# Side-chain replacements in a minibinder for an SMI1/KNR4 family protein

A tryptophan on the last helix of the target, an SMI1/KNR4 family protein from Pseudomonas, marks one edge of the binding site. A methionine lies beside it, and loops rich in aspartate, glutamate and serine supply much of the remaining surface.

Target sequence: MKNSVEIRKLIDEITSAELFEGDYGDCISNVDAILGGVEELDRKSVPADYLEFLASFGFGELDAAFYVDDGPESYSAICGRKVEKYEGIYVIGGDSSDLLYAFDAKNDWQVVGVSSESDEVDVLASNFFDFILERLKCIKSMIEWRAAR

Starting minibinder, 89 residues: MSLSESKRLRYEIREELRKKSRKVMQRAAVLFLLEYGDRDVPFEELRNFFFERMHAEGLPFVTTEEELRKFVEKMKEKVEEYGPEKFLN

The two are predicted to dock like this:
């Protein structure tokens, strides 16, 4: 895992901050147990880096602003209705303000942002590790900025 | 596919938080546009403007520069269409 030292350091810095809010830290122990929300044909294609992250670093809320879910979930199931445009969209987390973060199975499982307020599907990263590393750096930057104010 | 009861409740709570956050973010964007207009504002100042207003409501706020500037541009379009007062409560 190329960035494991940096990811662990960032998570430790975020979760040890004085005013940290969140339940982040539990890891999955059984990959098959968390894939129930994924279509049977898609399960073997769920990105390995994401599953490694859940097993090695964990899931939950990071500083109340961002969370990683404990497994992927169909956007149709979350919305309670099927929309062809969102077929193959598997939610993996979100922020507290507007976006859900998801894999787009129809487009190489890239990480995208989706919102109920927009028809746009924004591409955020080509893979989970690049996505999560950037998010962790953003959260740490906000924590440092708040502390220096 | 149906969600478990606890997972559905979790998503419902998060959706209510997102609705509140969106309202505060929209108000902040309108106040920013009324004060600064089209002036080119450094990201640090723009971020602080939104943070102060989110923090005053007890809401978390994390963003990239690209995300925040895109949000402000979307709000500029909405203000031009509906007027600023729709978003100032």
């Amino acid at each position: 895992m190329k960035n494991s030292v940096e990811i662990r350091k960032l998570i430790d810095e975020i979760t040890s901050a004085e005013l940290f809010e969140g339940d982040y830290g539990d890891c999955i122990s059984n990959v098959d147990a968390i894939l129930g929300g994924v279509e049977e044909l898609d399960r073997k294609s769920v990105p390995a880096d994401y599953l490694e992250f859940l097993a090695s670093f964990g899931f939950g809320e990071l500083d109340a602003a961002f969370y990683v879910d404990d497994g992927p979930e169909s956007y149709s199931a979350i919305c309670g209705r099927k929309v062809e445009k969102y077929e193959g969209i598997y939610v993996i987390g979100g922020d507290s303000s507007d976006l859900l973060y998801a894999f787009d199975a129809k487009n190489d499982w890239q990480v995208v942002g989706v919102s109920s307020e927009s028809d746009e599907v924004d591409v955020l990263a080509s893979n989970f590790f690049d996505f999560i590393l950037e998010r962790l750096k953003c959260i740490k930057s906000m924590i440092e900025w708040r502390a220096a104010r | 596919m149906s969600l478990s009861e606890s997972k559905r409740l979790r998503y419902e709570i998060r959706e209510e938080l997102r609705k509140k956050s969106r309202k505060v973010m929209q108000r902040a964007a309108v106040l920013f546009l009324l004060e600064y207009g089209d002036r080119d504002v450094p990201f640090e100042e723009l971020r602080n403007f939104f943070f102060e207003r989110m923090h005053a409501e007890g809401l978390p706020f994390v963003t990239t520069e690209e995300e925040l500037r895109k949000f402000v541009e979307k709000m500029k379009e909405k203000v031009e269409e509906y007027g600023p007062e729709k978003f100032l409560n």

All structures and binding changes here are computed, not measured in a laboratory. Each round makes replacements in the binder's parent sequence, meaning the best design so far. Target residues are identified as such, and all others belong to the binder.

## 1. M1Q and K74R

The terminal M1 grazes target A77, and K74 in helix 3 forms a salt bridge with target E120. Does the M1Q/K74R variant lose predicted affinity?

No, predicted affinity is preserved, and the parent sequence stays. Neither new residue holds a steady contact, which suggests that this bridge is dispensable.

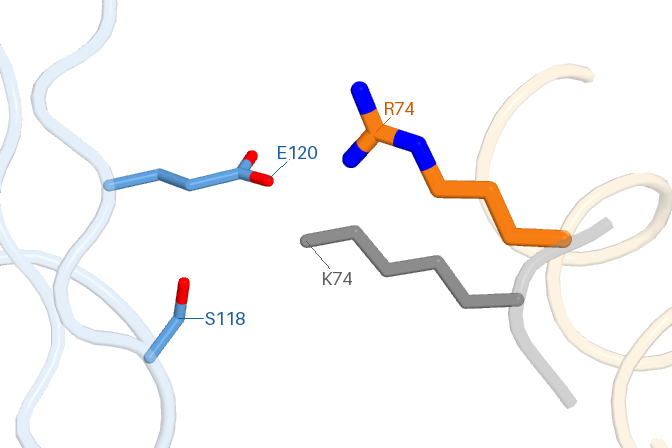
K74R near target S118 and E120, with the old side chain gray, the new one orange and target residues blue. Throughout, dashed lines are the polar contacts of just the one model drawn; the description keeps to bonds found in a majority of the models.

## 2. R47F

R47 in helix 2 rests against target M142 and W145. How is R47F predicted to fare against the parent sequence?

It fares far worse and is dropped. No reliable pose emerges to explain why. Phenylalanine might seem suited to these nonpolar neighbours, but arginine's charge may matter against so acidic a target.

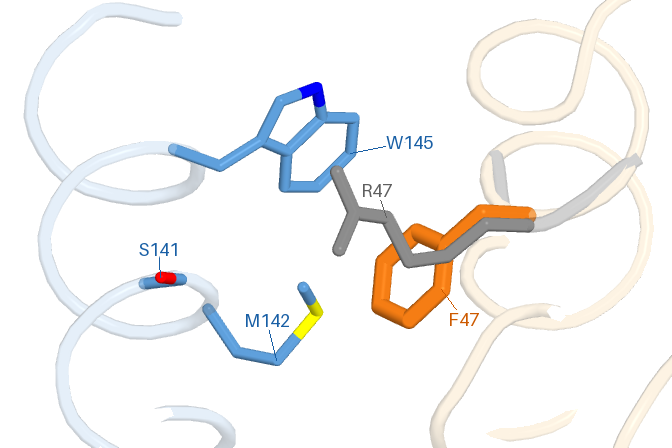
R47F with target S141, M142 and W145.

## 3. R18M and N48W

R18 in helix 1 lies against target S97, D98 and L100. N48 in helix 2 touches target W145 and hydrogen-bonds to target R149. Would R18M with N48W give a better predicted binder?

No, a far worse one, with no dependable placement on the target. Lost charge at 18 or added bulk at 48 could be responsible.

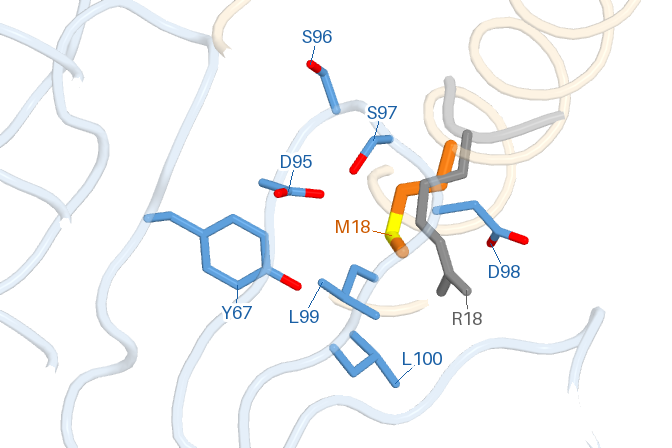
R18M with target S97, D98 and L100.

## 4. M1Q and R18Q

M1 brushes target A77, while R18 meets target S97, D98 and L100. Does M1Q with R18Q cost affinity?

No, modelled affinity holds, and the parent sequence stays. Q1 hydrogen-bonds to target E39, and Q18 bonds to the backbone of target D95 while touching target D98. A neutral polar residue apparently suffices at 18.

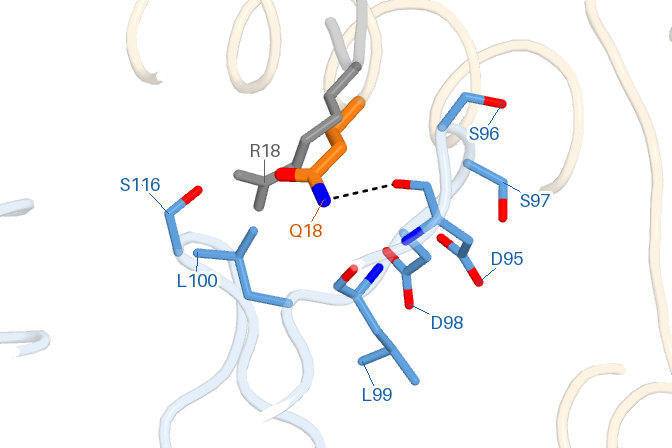
R18Q with target D95 and D98.

## 5. M1S and L3M

M1 skims target A77, and L3 in helix 1 sits against target E73, A77 and I78. How does M1S/L3M compare in the prediction?

It fares about equally and is not kept. S1 grazes target G36, and M3 still meets target E73 and I78, so this end of the binder seems tolerant.

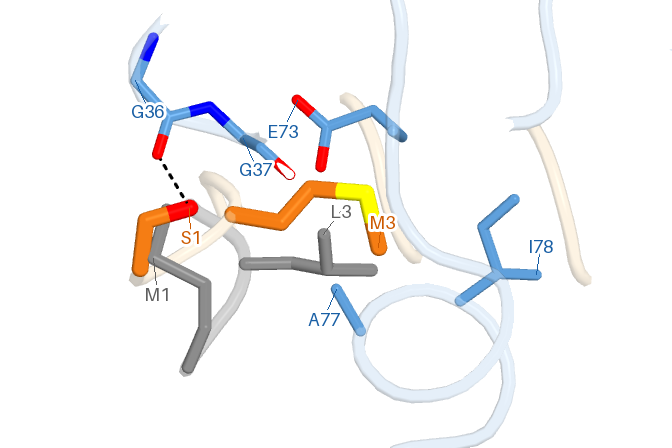
L3M and M1S with target G36, E73, A77 and I78.

## 6. R22Y and R47D

R22 in helix 1 forms salt bridges with target D98 and E117, and R47 leans on target M142 and W145. Would ordering R22Y/R47D be expected to give a better binder?

No, a much worse one, lacking a trustworthy pose. Both replacements make the binder more negative, which plausibly suits this acidic target poorly.

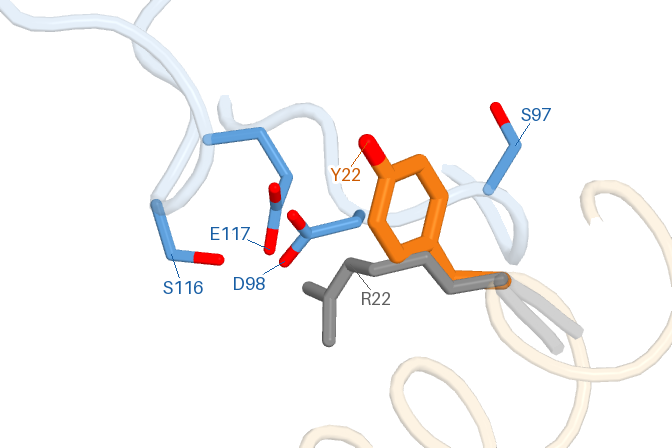
R22Y with target D98 and E117.

## 7. R47E and N48D

R47 contacts target M142 and W145, and N48 contacts target W145 and R149. Does the R47E/N48D variant lose affinity?

Yes, predicted affinity falls sharply, and no convincing complex forms. Acidic residues seem unwelcome here despite the nearby target R149, although the two effects cannot be separated.

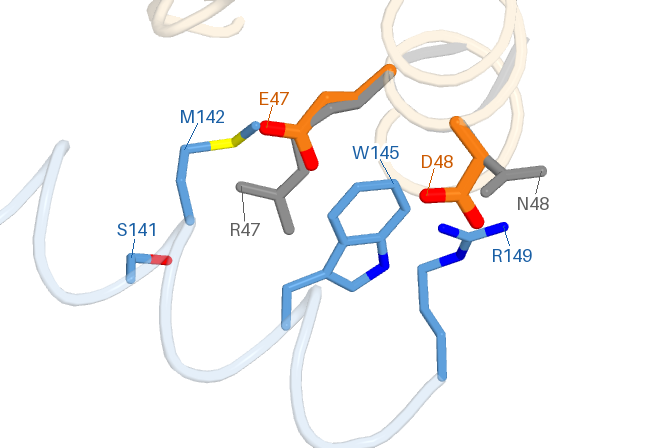
R47E and N48D laid onto the parent's pose, with target M142, W145 and R149.

## 8. K74L

K74 pairs with target E120. How is K74L expected to fare?

It fares about equally, so the parent sequence stands. L74 rests on target E117. Since leucine cannot form a salt bridge, this supports the inference that the original one adds little.

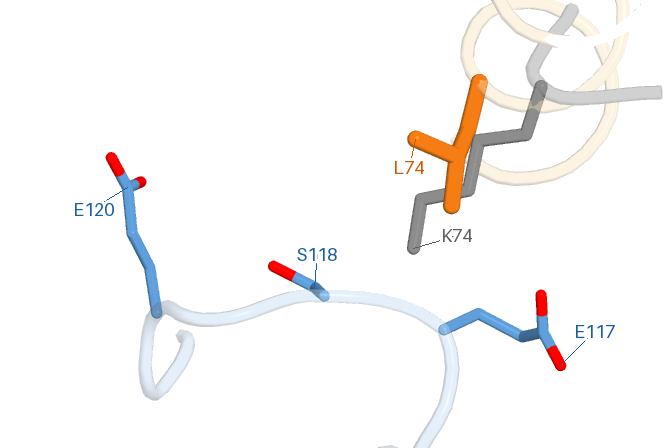
K74L with target E117, S118 and E120.

## 9. M1S and R47F

M1 lightly meets target A77, and R47 lies on target M142 and W145. Would M1S with R47F make a better predicted binder?

No, a worse one. S1 hydrogen-bonds to the backbone of target G36, and F47 keeps arginine's neighbours. However, F51 leaves target W145 and R149, and E52 loses its bridge to the latter. Nonpolar contact alone seems not to substitute for arginine.

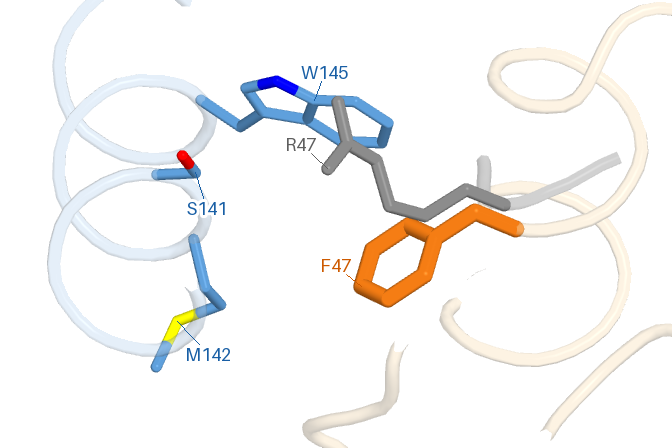
R47F beside target S141, M142 and W145.

## 10. R18E and N48Y

R18 touches target S97, D98 and L100, while N48 engages target W145 and R149. Does R18E/N48Y lose affinity?

Yes, the computed loss is large, and the pose is unresolved. Glutamate may repel target D98. Alternatively, a ring may fit poorly at 48, consistent with round 3.

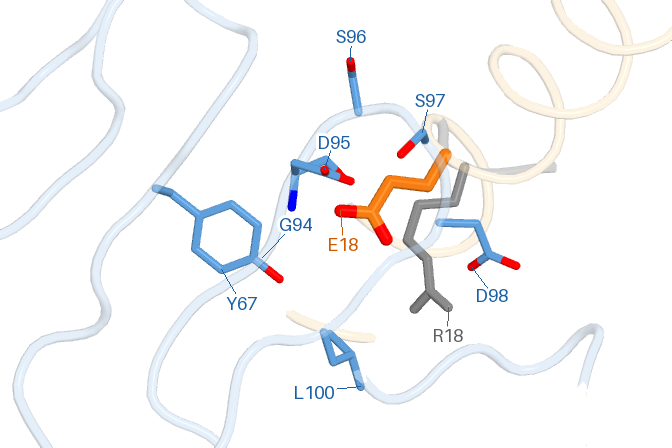
R18E with target D95, S97, D98 and L100.

## 11. S6R and R14Y

In helix 1, S6 has no lasting contact, while R14 touches target Y67 and bridges to target D69. How does S6R/R14Y fare in the prediction?

It fares better and becomes the parent sequence. R6 forms a salt bridge with target D70. Y14 hydrogen-bonds to target E61 and nestles among target Y67, D95 and S96. Either the new charge pair or the ring's broad contact could explain the gain.

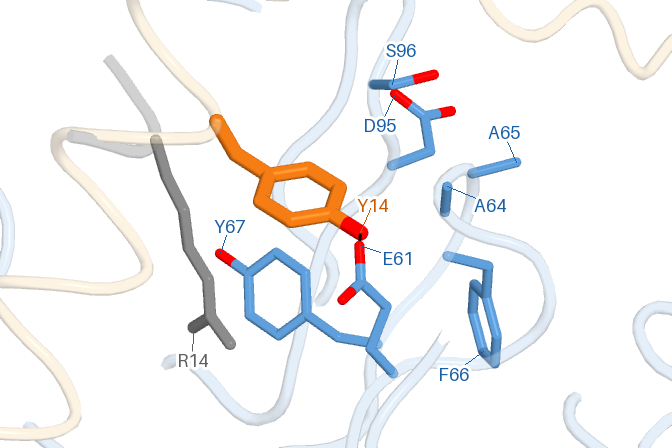
R14Y with target E61, Y67, D95 and S96.

## 12. P42S

P42 lies in a loop without steady target contact. Would ordering P42S give a better binder?

Yes, a better one is predicted, and it is carried forward. S42 makes no steady contact either, so contacts do not explain the result. A more flexible loop might let helix 2 settle differently.

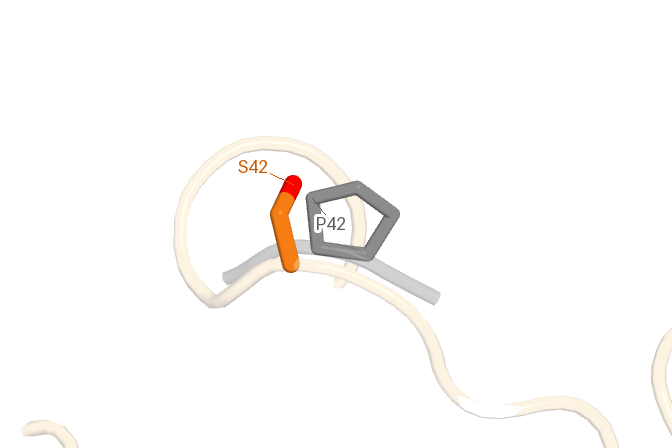
P42S, with no target residue close enough to draw.

## 13. F61L and T63I

In the loop before helix 3, F61 presses on target M142, and T63 grazes target C138 and M142. Does F61L/T63I lose affinity?

No, it gains greatly in predicted affinity and becomes the parent sequence. L61 only brushes target S97 and M142, and I63 only brushes target R135 and C138. Elsewhere, F51 gains contact with target S141 and M142, and E52 with target W145. The benefit may be indirect, with the altered loop letting helix 2 seat better.

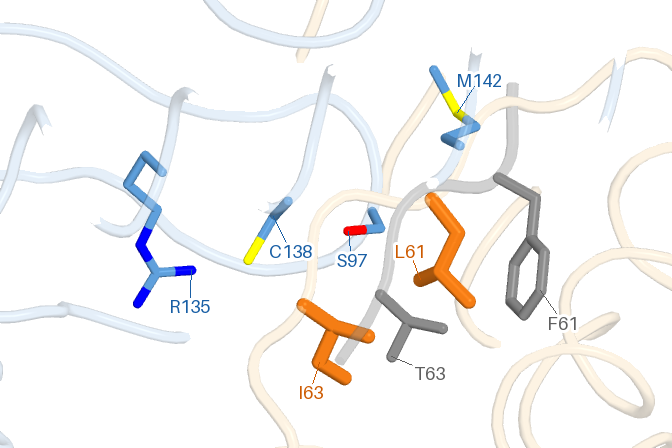
F61L and T63I with target S97, R135, C138 and M142.

## 14. K7T and R47L

K7 in helix 1 lies along target D69 and D70, bonds to the backbone of target G71 and bridges to target E73. R47 now just grazes target S141. How is K7T/R47L predicted to fare?

It fares far worse and is dropped. T7 scarcely reaches the acidic loop. L47 meets target M142 and W145, but the contacts that F51 and E52 gained in round 13 disappear. Either replacement could be costly.

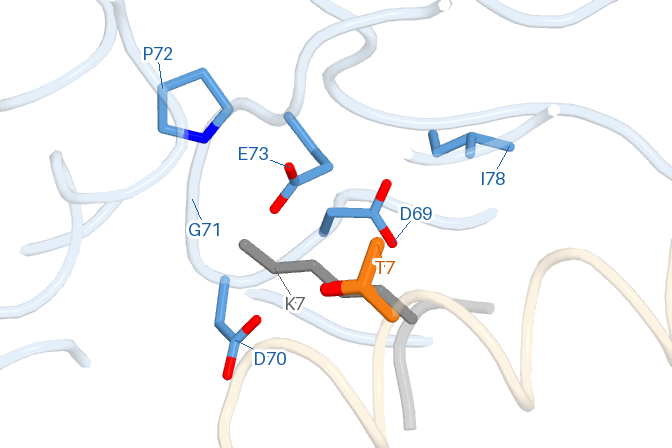
K7T with target D69, D70, G71 and E73.

## 15. Y14R and T64N

Y14 contacts target E61, Y67, D95 and S96, and the loop residue T64 touches target E134. Would Y14R with T64N give a better predicted binder?

No, a worse one. This is despite R14 bridging to target E61 and N64 hydrogen-bonding to target E134. R18 loses its backbone bonds to target D95 and S96, hinting that tyrosine helps position helix 1.

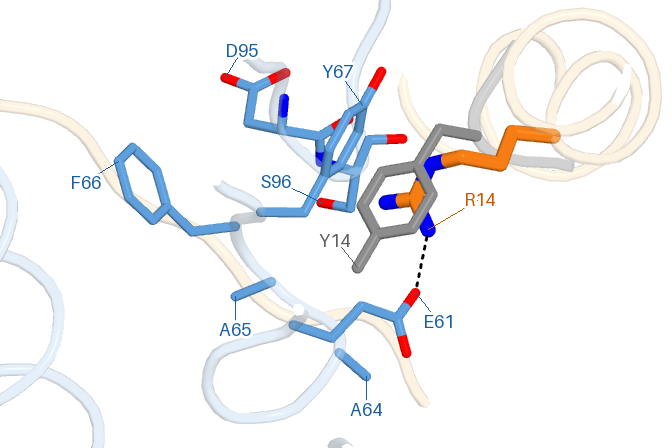
Y14R with target E61, Y67, D95 and S96.

## 16. Y14N and P60I

Y14 sits among target E61, Y67, D95 and S96, while the loop residue P60 covers target A65 and M142. Does Y14N/P60I lose affinity?

Yes, modelled affinity drops steeply. I60 keeps proline's partners and adds a backbone hydrogen bond to target S96, but N14 holds no steady contact. Asparagine is probably too short, though losing proline's rigidity may also matter.

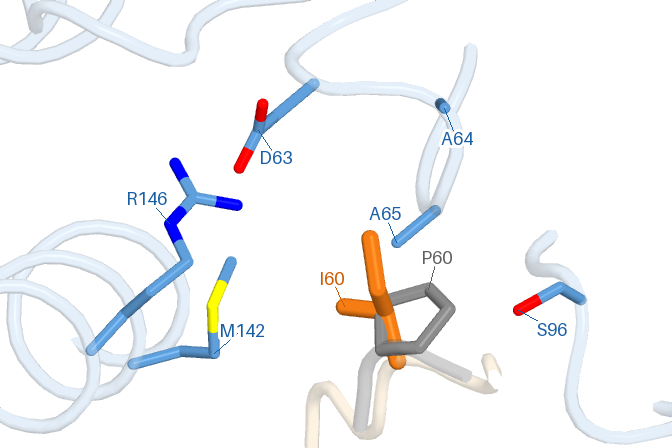
P60I with target A65, S96 and M142.

## 17. R10W and E67D

R10 in helix 1 bridges to target D23 and touches target Y67. E67 in helix 3 pairs with target R135. How does R10W/E67D compare in the prediction?

It fares far worse. W10 rests on target E61, and D67 hardly reaches target L124 and R135. The lost salt bridges are a likely cause: tryptophan has no charge, and aspartate is shorter than glutamate.

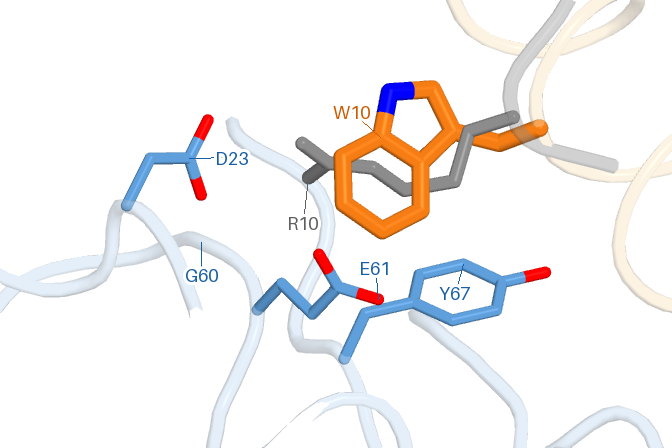
R10W with target D23, E61 and Y67.

## 18. R22L and E67P

R22 now hydrogen-bonds to target S116 and bridges to target E117, while E67 pairs with target R135. Would ordering R22L/E67P give a better binder?

No, a worse one is predicted. L22 still touches target E117, P67 has no stable partner, and K70 loses its bridge to target D122. Lost charge pairing may be responsible, and proline may also disturb helix 3.

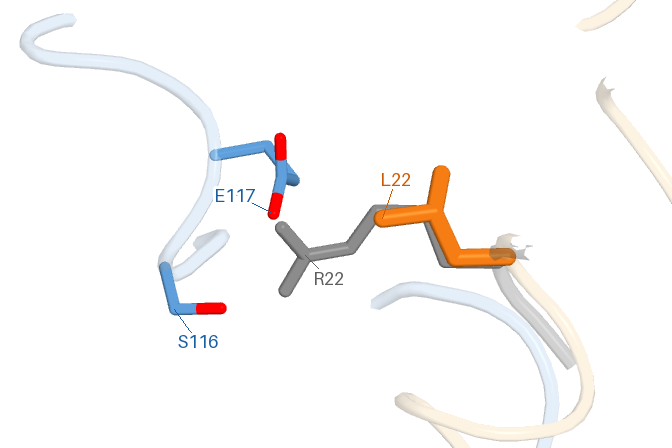
R22L with target S116 and E117.

## 19. Y14N and R22H

Y14 engages target E61, Y67, D95 and S96, and R22 holds target S116 and E117. Does Y14N/R22H lose affinity?

Yes, predicted affinity is lost, and the parent sequence stays. N14 again lacks steady contact, and H22 touches target E117 without a salt bridge. Every variant that gives up Y14 ranks lower, suggesting that the ring matters, though each carries a second replacement.

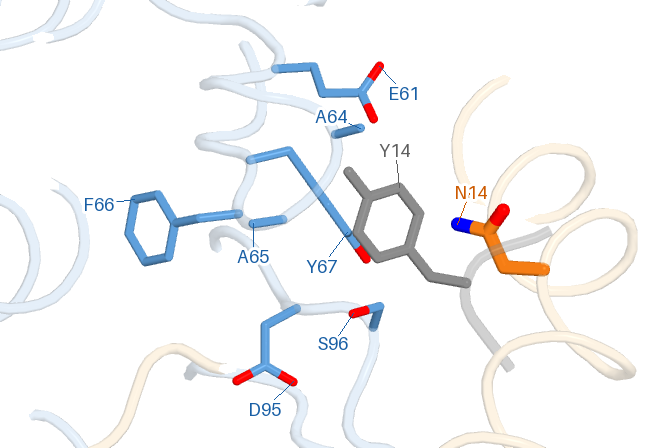
Y14N with target E61, Y67, D95 and S96.

## What the target wants from a binder

The best design comes from round 13. It carries S6R, R14Y, P42S, F61L and T63I, and is predicted to bind far better than the start.

Final sequence: MSLSERKRLRYEIYEELRKKSRKVMQRAAVLFLLEYGDRDVSFEELRNFFFERMHAEGLPLVITEEELRKFVEKMKEKVEEYGPEKFLN

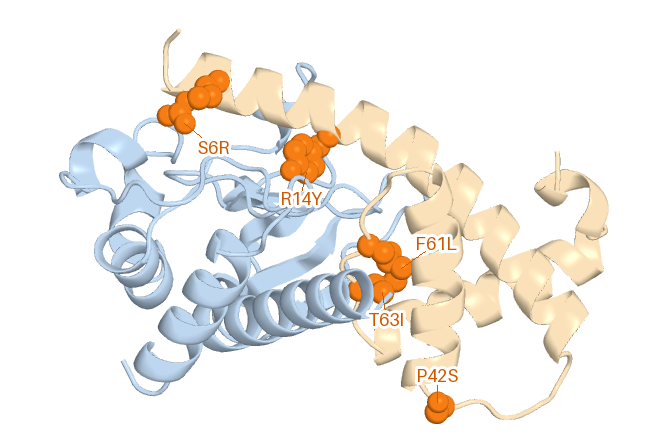
The final complex, with the target pale blue, the binder pale orange and side chains that differ from the start as orange spheres.

Along helix 1, the predictions favor long, positive side chains facing acidic loops: R6, K7, R10 and R22 pair with target D70, E73, D23 and E117, respectively. They also favor tyrosine at 14, against target E61 and Y67. On helix 3, E67 and K70 complement target R135 and D122.

Nonpolar contact centres on F51 against target M142 and W145, supported by P60 and V62 around target A65. Leucine at 61 with isoleucine at 63 is favored, as is serine at 42, despite little or no direct contact. Positions 1, 3 and 74 appear tolerant, and 18 accepts glutamine.

The predictions disfavor replacing R47, placing aromatic or acidic residues at 48, shortening E67, and removing Y14 or the charges at 7, 10 and 22. Of these, only position 47 is tested alone, so the other cautions are inferences from paired replacements.